# Shaping a nanobody against a YcfA-like protein

The starting design was a 126-residue nanobody, set with all three of its CDR loops against a YcfA-like protein from Sulfobacillus. Every structure and outcome described here was computed, and none was measured in an experiment.

Target sequence: MTAREVLRKLKKLGFVIDHVSGSHYILIGPQHQRTVVPFHGSRDLRQGTLLAIIKQAQVSEEVFRQL

Starting nanobody: QVQLVESGGGSVQAGGSLRLSCAASGNIDDLDVVGWFRQAPGKEREGVAALIVIFEYTYYADSVKGRFTVSLDNAKNTVYLQMNSLKPEDTALYYCAALDELVGDDLLDPSQYDYWGQGTQVTVSA

Folding the sequences together gives this model.
Amino acid sequence: MTAREVLRKLKKLGFVIDHVSGSHYILIGPQHQRTVVPFHGSRDLRQGTLLAIIKQAQVSEEVFRQL
Amino acid sequence: QVQLVESGGGSVQAGGSLRLSCAASGNIDDLDVVGWFRQAPGKEREGVAALIVIFEYTYYADSVKGRFTVSLDNAKNTVYLQMNSLKPEDTALYYCAALDELVGDDLLDPSQYDYWGQGTQVTVSA
């Protein structure tokens, strides 16, 4: 799953950009949950990074992948 | 592989407005950032505004804040720069540029951008 795909899913969950720092998107969700996504464009995120993003978004991996 | 074509440049008196267009040949959703840059005679190319495509998040140089607005028409694969309250110091060749991966924090750093248009001239007379 690419960073771009992850950002689109986070947008569907109601996340917005707080700021950009250190080649990363800093995102805030509607329940004040914070997650950080690297600028990798069309490249796949490492699995550990992907799972951390999903956990921080406070959503199940199953639900997130189906968005 | 994306090609960018600017249009909408011209001459206008100070206080006037122009809208520039940046048409992309590929799918604009495959880009992370689209930026607007300008170069006045004898000066280095400088960043004017940037758009993070997915969120339509905009960032502006201090010199243009409140006067310039970036927008996206995804259906037309086009980014616009609305320039209001133009001043003679806005006279420059304006470029759109794109990148698909940002390395640093500075969305207005021209060295970050991989794809460039040919430019459109904006001239603001006193």

Residues are numbered sequentially along each chain, without an antibody numbering scheme. In the nanobody's CDR1, Asp29 made a backbone hydrogen bond with target Arg8, and Asp32 formed a salt bridge with target Arg4, both on a helix.

CDR2 spanned that helix and the neighbouring strands. Its Ile54 lay against target Leu7 and Arg8, with a backbone hydrogen bond to Lys11, and Phe55 sat beside it. Ile52 and Tyr57 both rested on target Ile17, with Ile52 also reaching target Tyr25. In CDR3, Leu102 met target Phe39, while Asp105 lay against target Ser21 and hydrogen-bonded to the backbone of Gly22 and Ser23.

## 1. Isoleucine in place of Phe55

With isoleucine in place of Phe55 in CDR2, the nanobody was predicted to associate far less readily than the starting design. The phenylalanine had nestled among target Leu7, Lys11, Val16, Ile17 and Leu27, a largely hydrophobic patch between helix and strands. The variant could not be placed reliably, so its contacts are unknown. Presumably the shorter, branched side chain could not fill the ring's space.

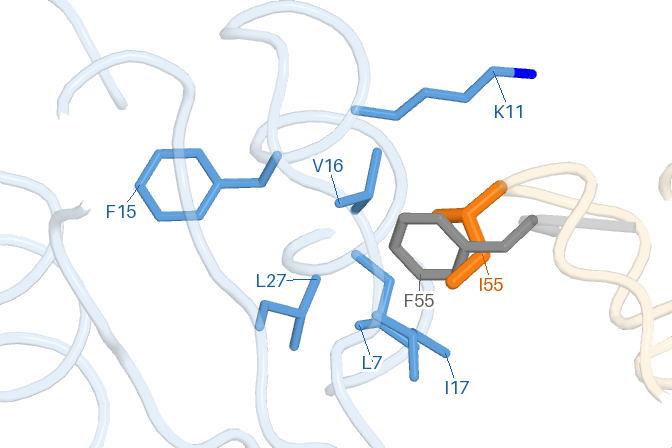
Isoleucine in place of Phe55 near target Leu7, Lys11, Val16, Ile17 and Leu27, with the old side chain gray, the new one orange and target residues blue. Here and below, any dashes link polar atoms that lie close in one sampled model; the text goes by what most predictions agree on, which may be fewer bonds.

## 2. Proline in place of Leu102

Modelled with proline in place of Leu102 in CDR3, the nanobody seemed no different as a binder. Proline kept leucine's contact with target Phe39, although binder Asp105 lost its hydrogen bond to target Gly22. A compact nonpolar residue apparently sufficed at this stage. The starting design remained the running best.

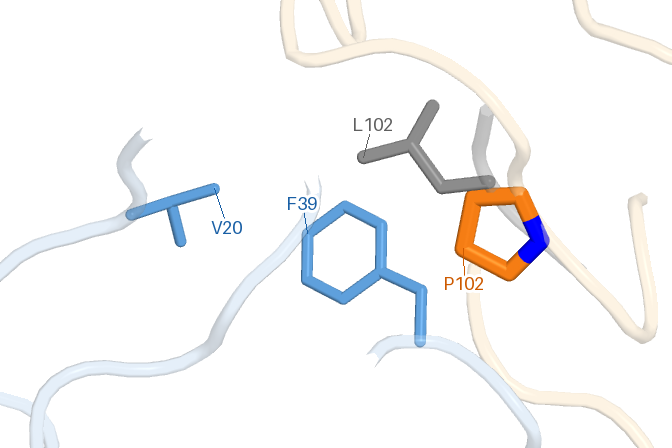
Proline in place of Leu102, with target Val20 and Phe39.

## 3. Arginine in place of Tyr57

Arginine in place of Tyr57 in CDR2 left the predicted grip about as tight as before. Like tyrosine, arginine lay against target Ile17, and it added a hydrogen bond to that residue's backbone. An exposed hydrogen bond competes with water, which may explain the lack of gain. The mutation was not kept.

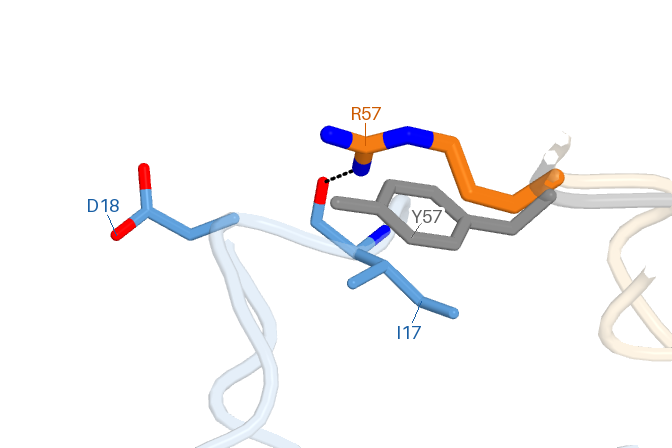
Arginine in place of Tyr57, with target Ile17 and Asp18.

## 4. Phenylalanine in place of Tyr57

Phenylalanine in place of Tyr57 improved the computed affinity over the running best. Both rings rested on target Ile17, so the contacts alone did not explain the gain. Removing the hydroxyl may have suited this nonpolar partner better than either tyrosine or arginine did. This design became the running best.

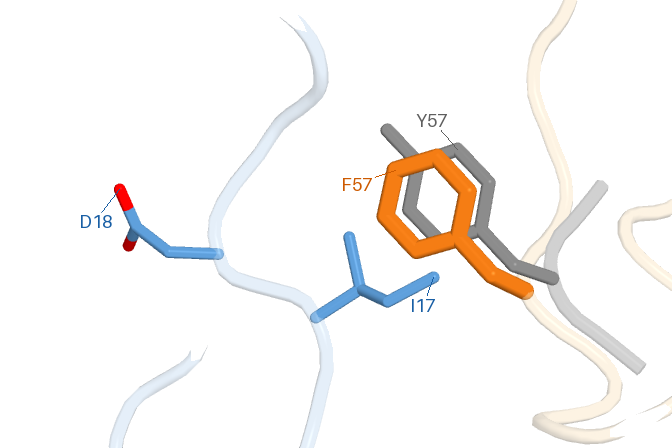
Phenylalanine in place of Tyr57, with target Ile17 and Asp18.

## 5. Phenylalanine in place of Leu102

With phenylalanine in place of Leu102, the nanobody was expected to be an inferior binder. In the running best, leucine touched target Tyr25 as well as Phe39, but the ring retained only Phe39. Binder Glu101 lost a salt bridge with target Arg43, and binder Asp105 lost its contact with target Ser21 and its hydrogen bond to Gly22. The bulkier residue probably unsettled CDR3, and leucine stayed.

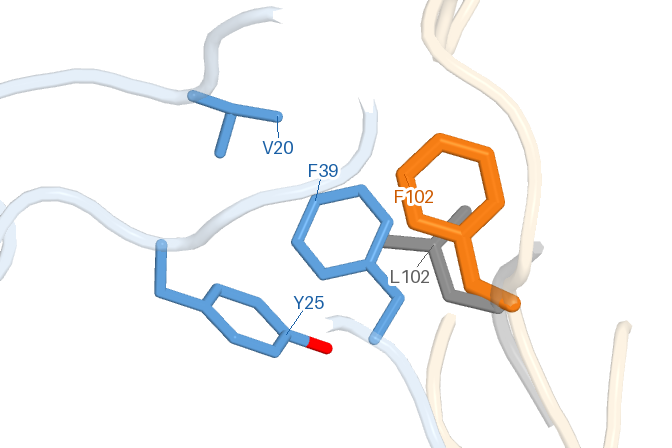
Phenylalanine in place of Leu102, with target Val20, Tyr25 and Phe39.

## 6. Alanine in place of Asp114

The design with alanine in place of Asp114 in CDR3 was predicted to associate about as readily as the running best. Neither side chain had a lasting contact with the target. Binder Leu102 and Gly104 gained backbone hydrogen bonds to target Ser23, while binder Asp100 lost one to target Arg4. These shifts brought no net benefit, and Asp114 was retained.

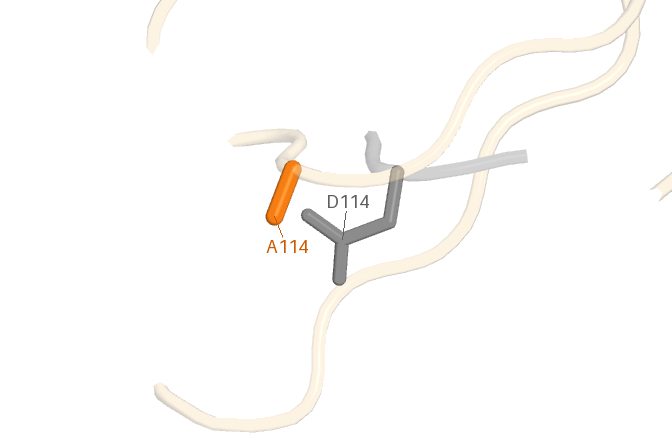
Alanine in place of Asp114, with no target residue near enough to be drawn.

## 7. Tryptophan in place of Asp32

Modelled with tryptophan in place of Asp32 in CDR1, the nanobody appeared to be a far stronger binder. The salt bridge with target Arg4 gave way to packing against Arg4, Leu7 and Tyr25, plus a hydrogen bond to Tyr25. An indole offers both a broad nonpolar face and an NH donor, a plausible match for this mixed surface.

Binder Leu102 also gained contacts with target Ala3, Arg4 and Leu7. Together these changes apparently outweighed the loss of binder Ile54's contacts with target Leu7 and Lys11, and of binder Glu101's salt bridge with target Arg43. The design, carrying Trp32 and Phe57, became the running best.

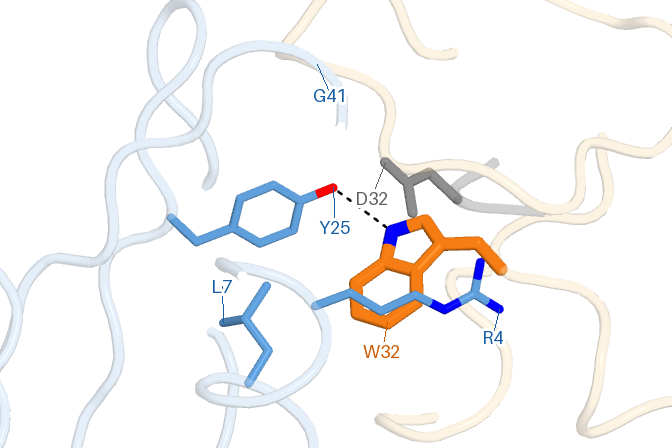
Tryptophan in place of Asp32, with target Arg4, Leu7, Tyr25 and Gly41.

## 8. Phenylalanine in place of Leu102, alongside Trp32

Phenylalanine in place of Leu102, now in the presence of Trp32, made the predicted grip far looser. Leucine had fitted among target Ala3, Arg4, Leu7 and Phe39, whereas the ring met only target Tyr25. Binder Trp32 picked up target Phe39, but binder Val103 lost its backbone hydrogen bond to target Tyr25, and binder Asp105 left target Val20 and Ser21. The ring seemed too large for leucine's niche and was rejected.

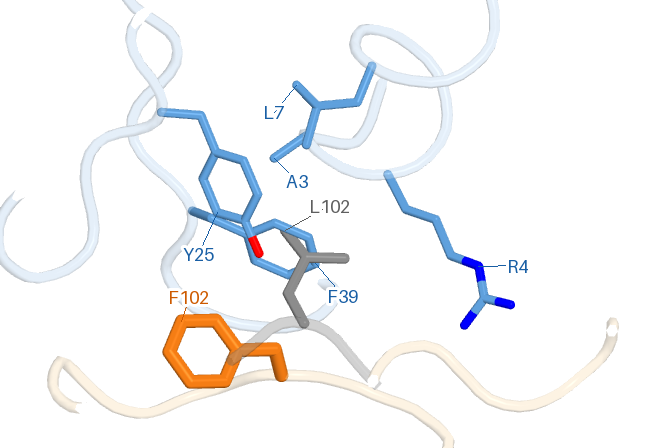
Phenylalanine in place of Leu102, with target Ala3, Arg4, Leu7, Tyr25 and Phe39.

## 9. Tyrosine in place of Asp30

Tyrosine in place of Asp30 in CDR1 brought no real departure from the running best in computed affinity. Both residues made a backbone hydrogen bond with target Arg4, an interaction that needs no particular side chain. Asp30 stayed.

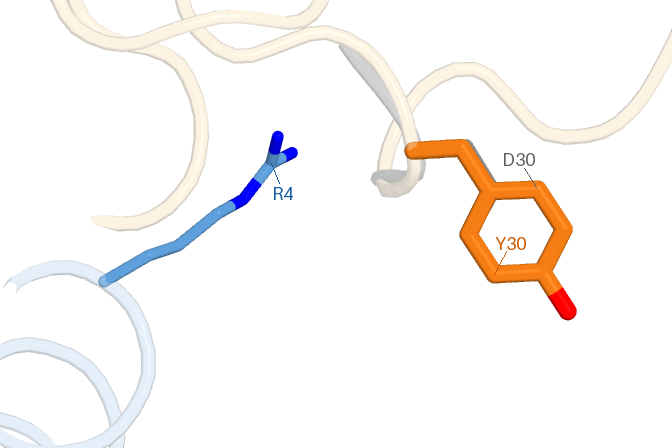
Tyrosine in place of Asp30, with target Arg4.

## 10. Phenylalanine in place of Trp32

With phenylalanine in place of Trp32, the nanobody was expected to be a far inferior binder. The smaller ring still touched target Leu7 and Tyr25, but lost the packing against Arg4 and the hydrogen bond to Tyr25. Binder Leu102 exchanged target Arg4 for Tyr25, and binder Asp105 lost target Val20 and Ser21. Aromatic character alone was evidently insufficient, though the indole's size and its donor could not be told apart as causes. Tryptophan was retained.

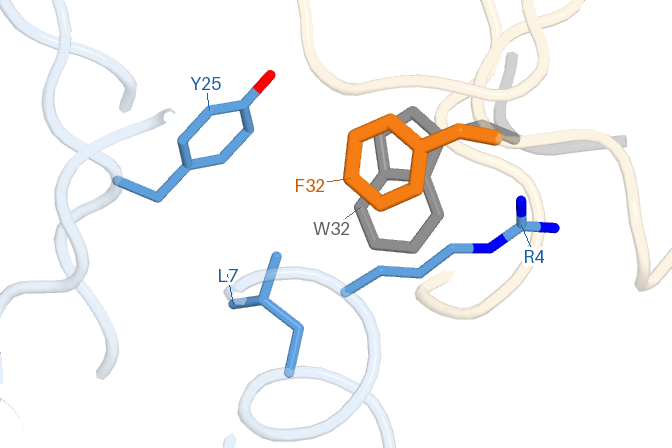
Phenylalanine in place of Trp32, with target Arg4, Leu7 and Tyr25.

## 11. Leucine in place of Asp30

The design with leucine in place of Asp30 was predicted to associate about as readily as the running best, and was not kept. The backbone hydrogen bond with target Arg4 again survived. Acidic, aromatic and aliphatic residues had now fared alike here, suggesting that the side chain contributed little.

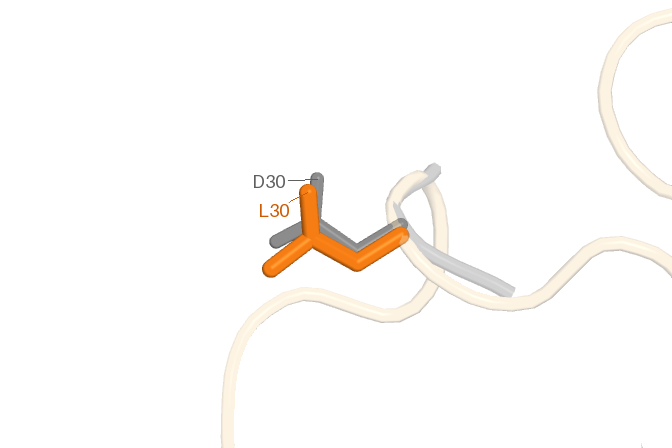
Leucine in place of Asp30, with no target residue near enough to be drawn.

## 12. Leucine in place of Gly104

Modelled with leucine in place of Gly104 in CDR3, the nanobody seemed a far weaker binder. Glycine had only grazed target Val20, Gly22 and Phe39. Leucine packed against Phe39, but binder Val103 lost its hydrogen bond to target Tyr25, and binder Asp105 came away from target Val20 and Ser21. Glycine, which was kept, probably allowed a close approach or a backbone shape that leucine could not.

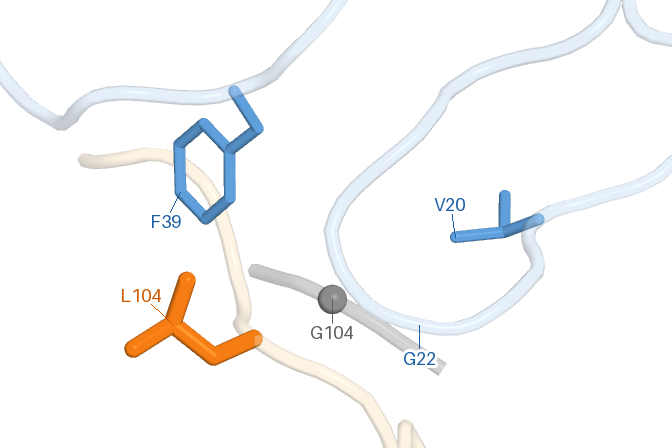
Leucine in place of Gly104, with target Val20, Gly22 and Phe39.

## 13. Glutamine in place of Leu102

Glutamine in place of Leu102 greatly loosened the predicted grip. It left leucine's site among target Ala3, Arg4, Leu7 and Phe39 and touched Gly41 instead. Binder Trp32 gained target Phe39 and binder Ile54 regained its bond to target Lys11, but binder Val103 and Asp105 lost the same contacts as in the previous design. A polar amide was probably ill suited to the mostly nonpolar niche, and leucine remained.

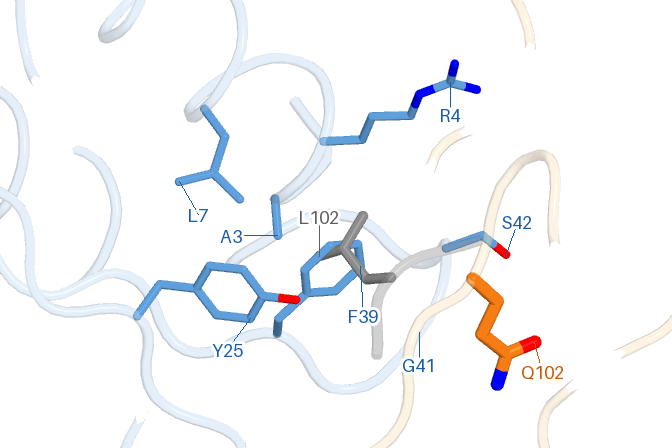
Glutamine in place of Leu102, with target Ala3, Arg4, Leu7, Phe39 and Gly41.

## 14. Glutamine in place of Asp100

Glutamine in place of Asp100 in CDR3 left the computed affinity level with the running best. Either residue made a backbone hydrogen bond with target Arg4, so the negative charge appeared dispensable despite the nearby arginine. The mutation was not carried forward.

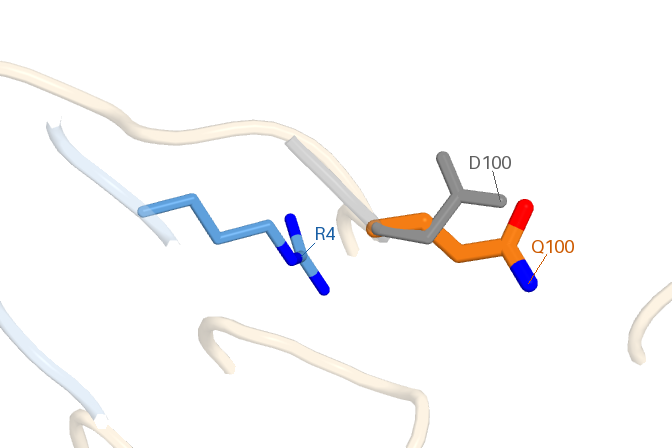
Glutamine in place of Asp100, with target Arg4.

## 15. Tyrosine in place of Leu31

With tyrosine in place of Leu31 in CDR1, the nanobody was expected to be a much poorer binder. Leucine had merely brushed target Arg4, whereas tyrosine lay against Arg4, Leu7, Phe39 and Gly41 and hydrogen-bonded to the Gly41 backbone.

The whole pose shifted, however. Binder Asp30 traded its backbone bond with target Arg4 for a salt bridge with Arg8, and binder Ile54 regained its bond to target Lys11. Binder Trp32 lost target Arg4 and Leu7, so the new ring seemingly won its contacts by displacing a more valuable one. Leu31 stayed.

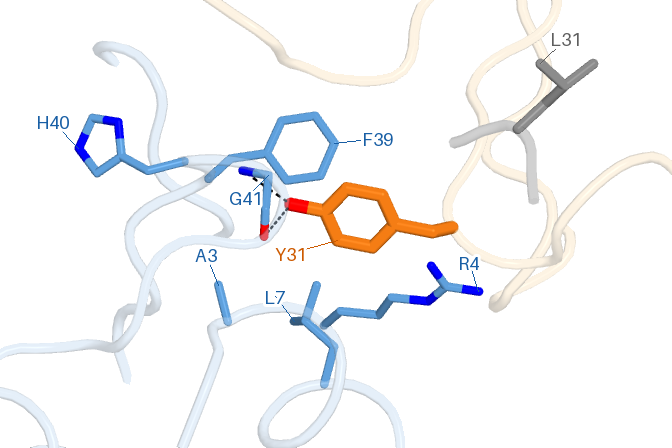
Tyrosine in place of Leu31, with the old binder laid onto the new pose beside target Arg4, Leu7, Phe39 and Gly41.

## 16. Leucine in place of Ile52

The design with leucine in place of Ile52 in CDR2 was predicted to associate far less readily than the running best. Isoleucine had touched target Ile17 and Tyr25, but leucine reached only Tyr25. Binder Leu102 exchanged target Arg4 for Tyr25, binder Val103 lost its bond to that tyrosine, and binder Asp105 left target Ser21. Because the two residues are isomers, the position of the branch probably mattered. Isoleucine was retained.

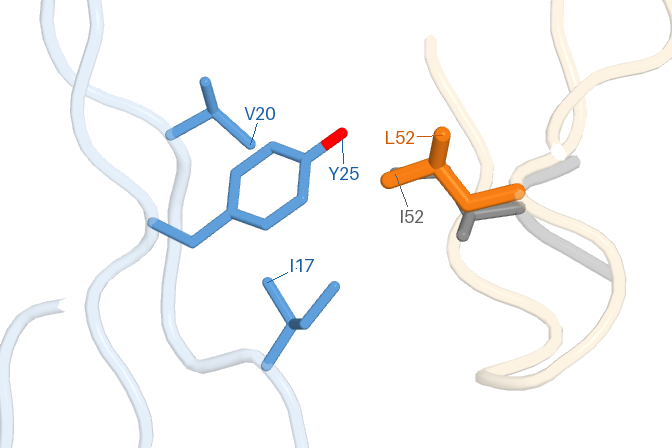
Leucine in place of Ile52, with target Ile17, Val20 and Tyr25.

## What the target wants from a binder

The best design overall carried tryptophan in place of Asp32 and phenylalanine in place of Tyr57. Its interface was modelled with confidence, and it was predicted to bind far better than the starting design.

Final nanobody: QVQLVESGGGSVQAGGSLRLSCAASGNIDDLWVVGWFRQAPGKEREGVAALIVIFEFTYYADSVKGRFTVSLDNAKNTVYLQMNSLKPEDTALYYCAALDELVGDDLLDPSQYDYWGQGTQVTVSA

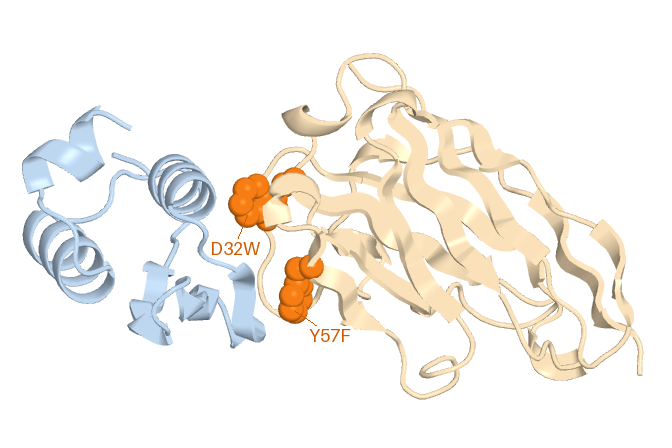
The final complex, with the target pale blue, the nanobody pale orange and the side chains that differ from the start as orange spheres.

The predictions favored closely fitted, mostly nonpolar side chains across the target's helix and strands. Binder position 32 did best with tryptophan, covering target Arg4, Leu7 and Tyr25 and hydrogen-bonding to Tyr25. Position 55 called for phenylalanine between helix and strands, while isoleucine at 52 and phenylalanine at 57 suited target Ile17. With Trp32 present, leucine at binder position 102 fitted against target Ala3, Arg4, Leu7 and Phe39, and glycine at 104 seemed to let binder Val103 and Asp105 reach target Tyr25 and the stretch from Val20 to Gly22.

Binder positions 30, 100 and 114 tolerated the changes tried. The predictions disfavored smaller residues at 55, phenylalanine for tryptophan at 32, altered branching at 52, added bulk at 31, 102 or 104, and a polar amide at 102. New contacts were a poor bargain when they dislodged Trp32 or pulled CDR3 from its place on the target.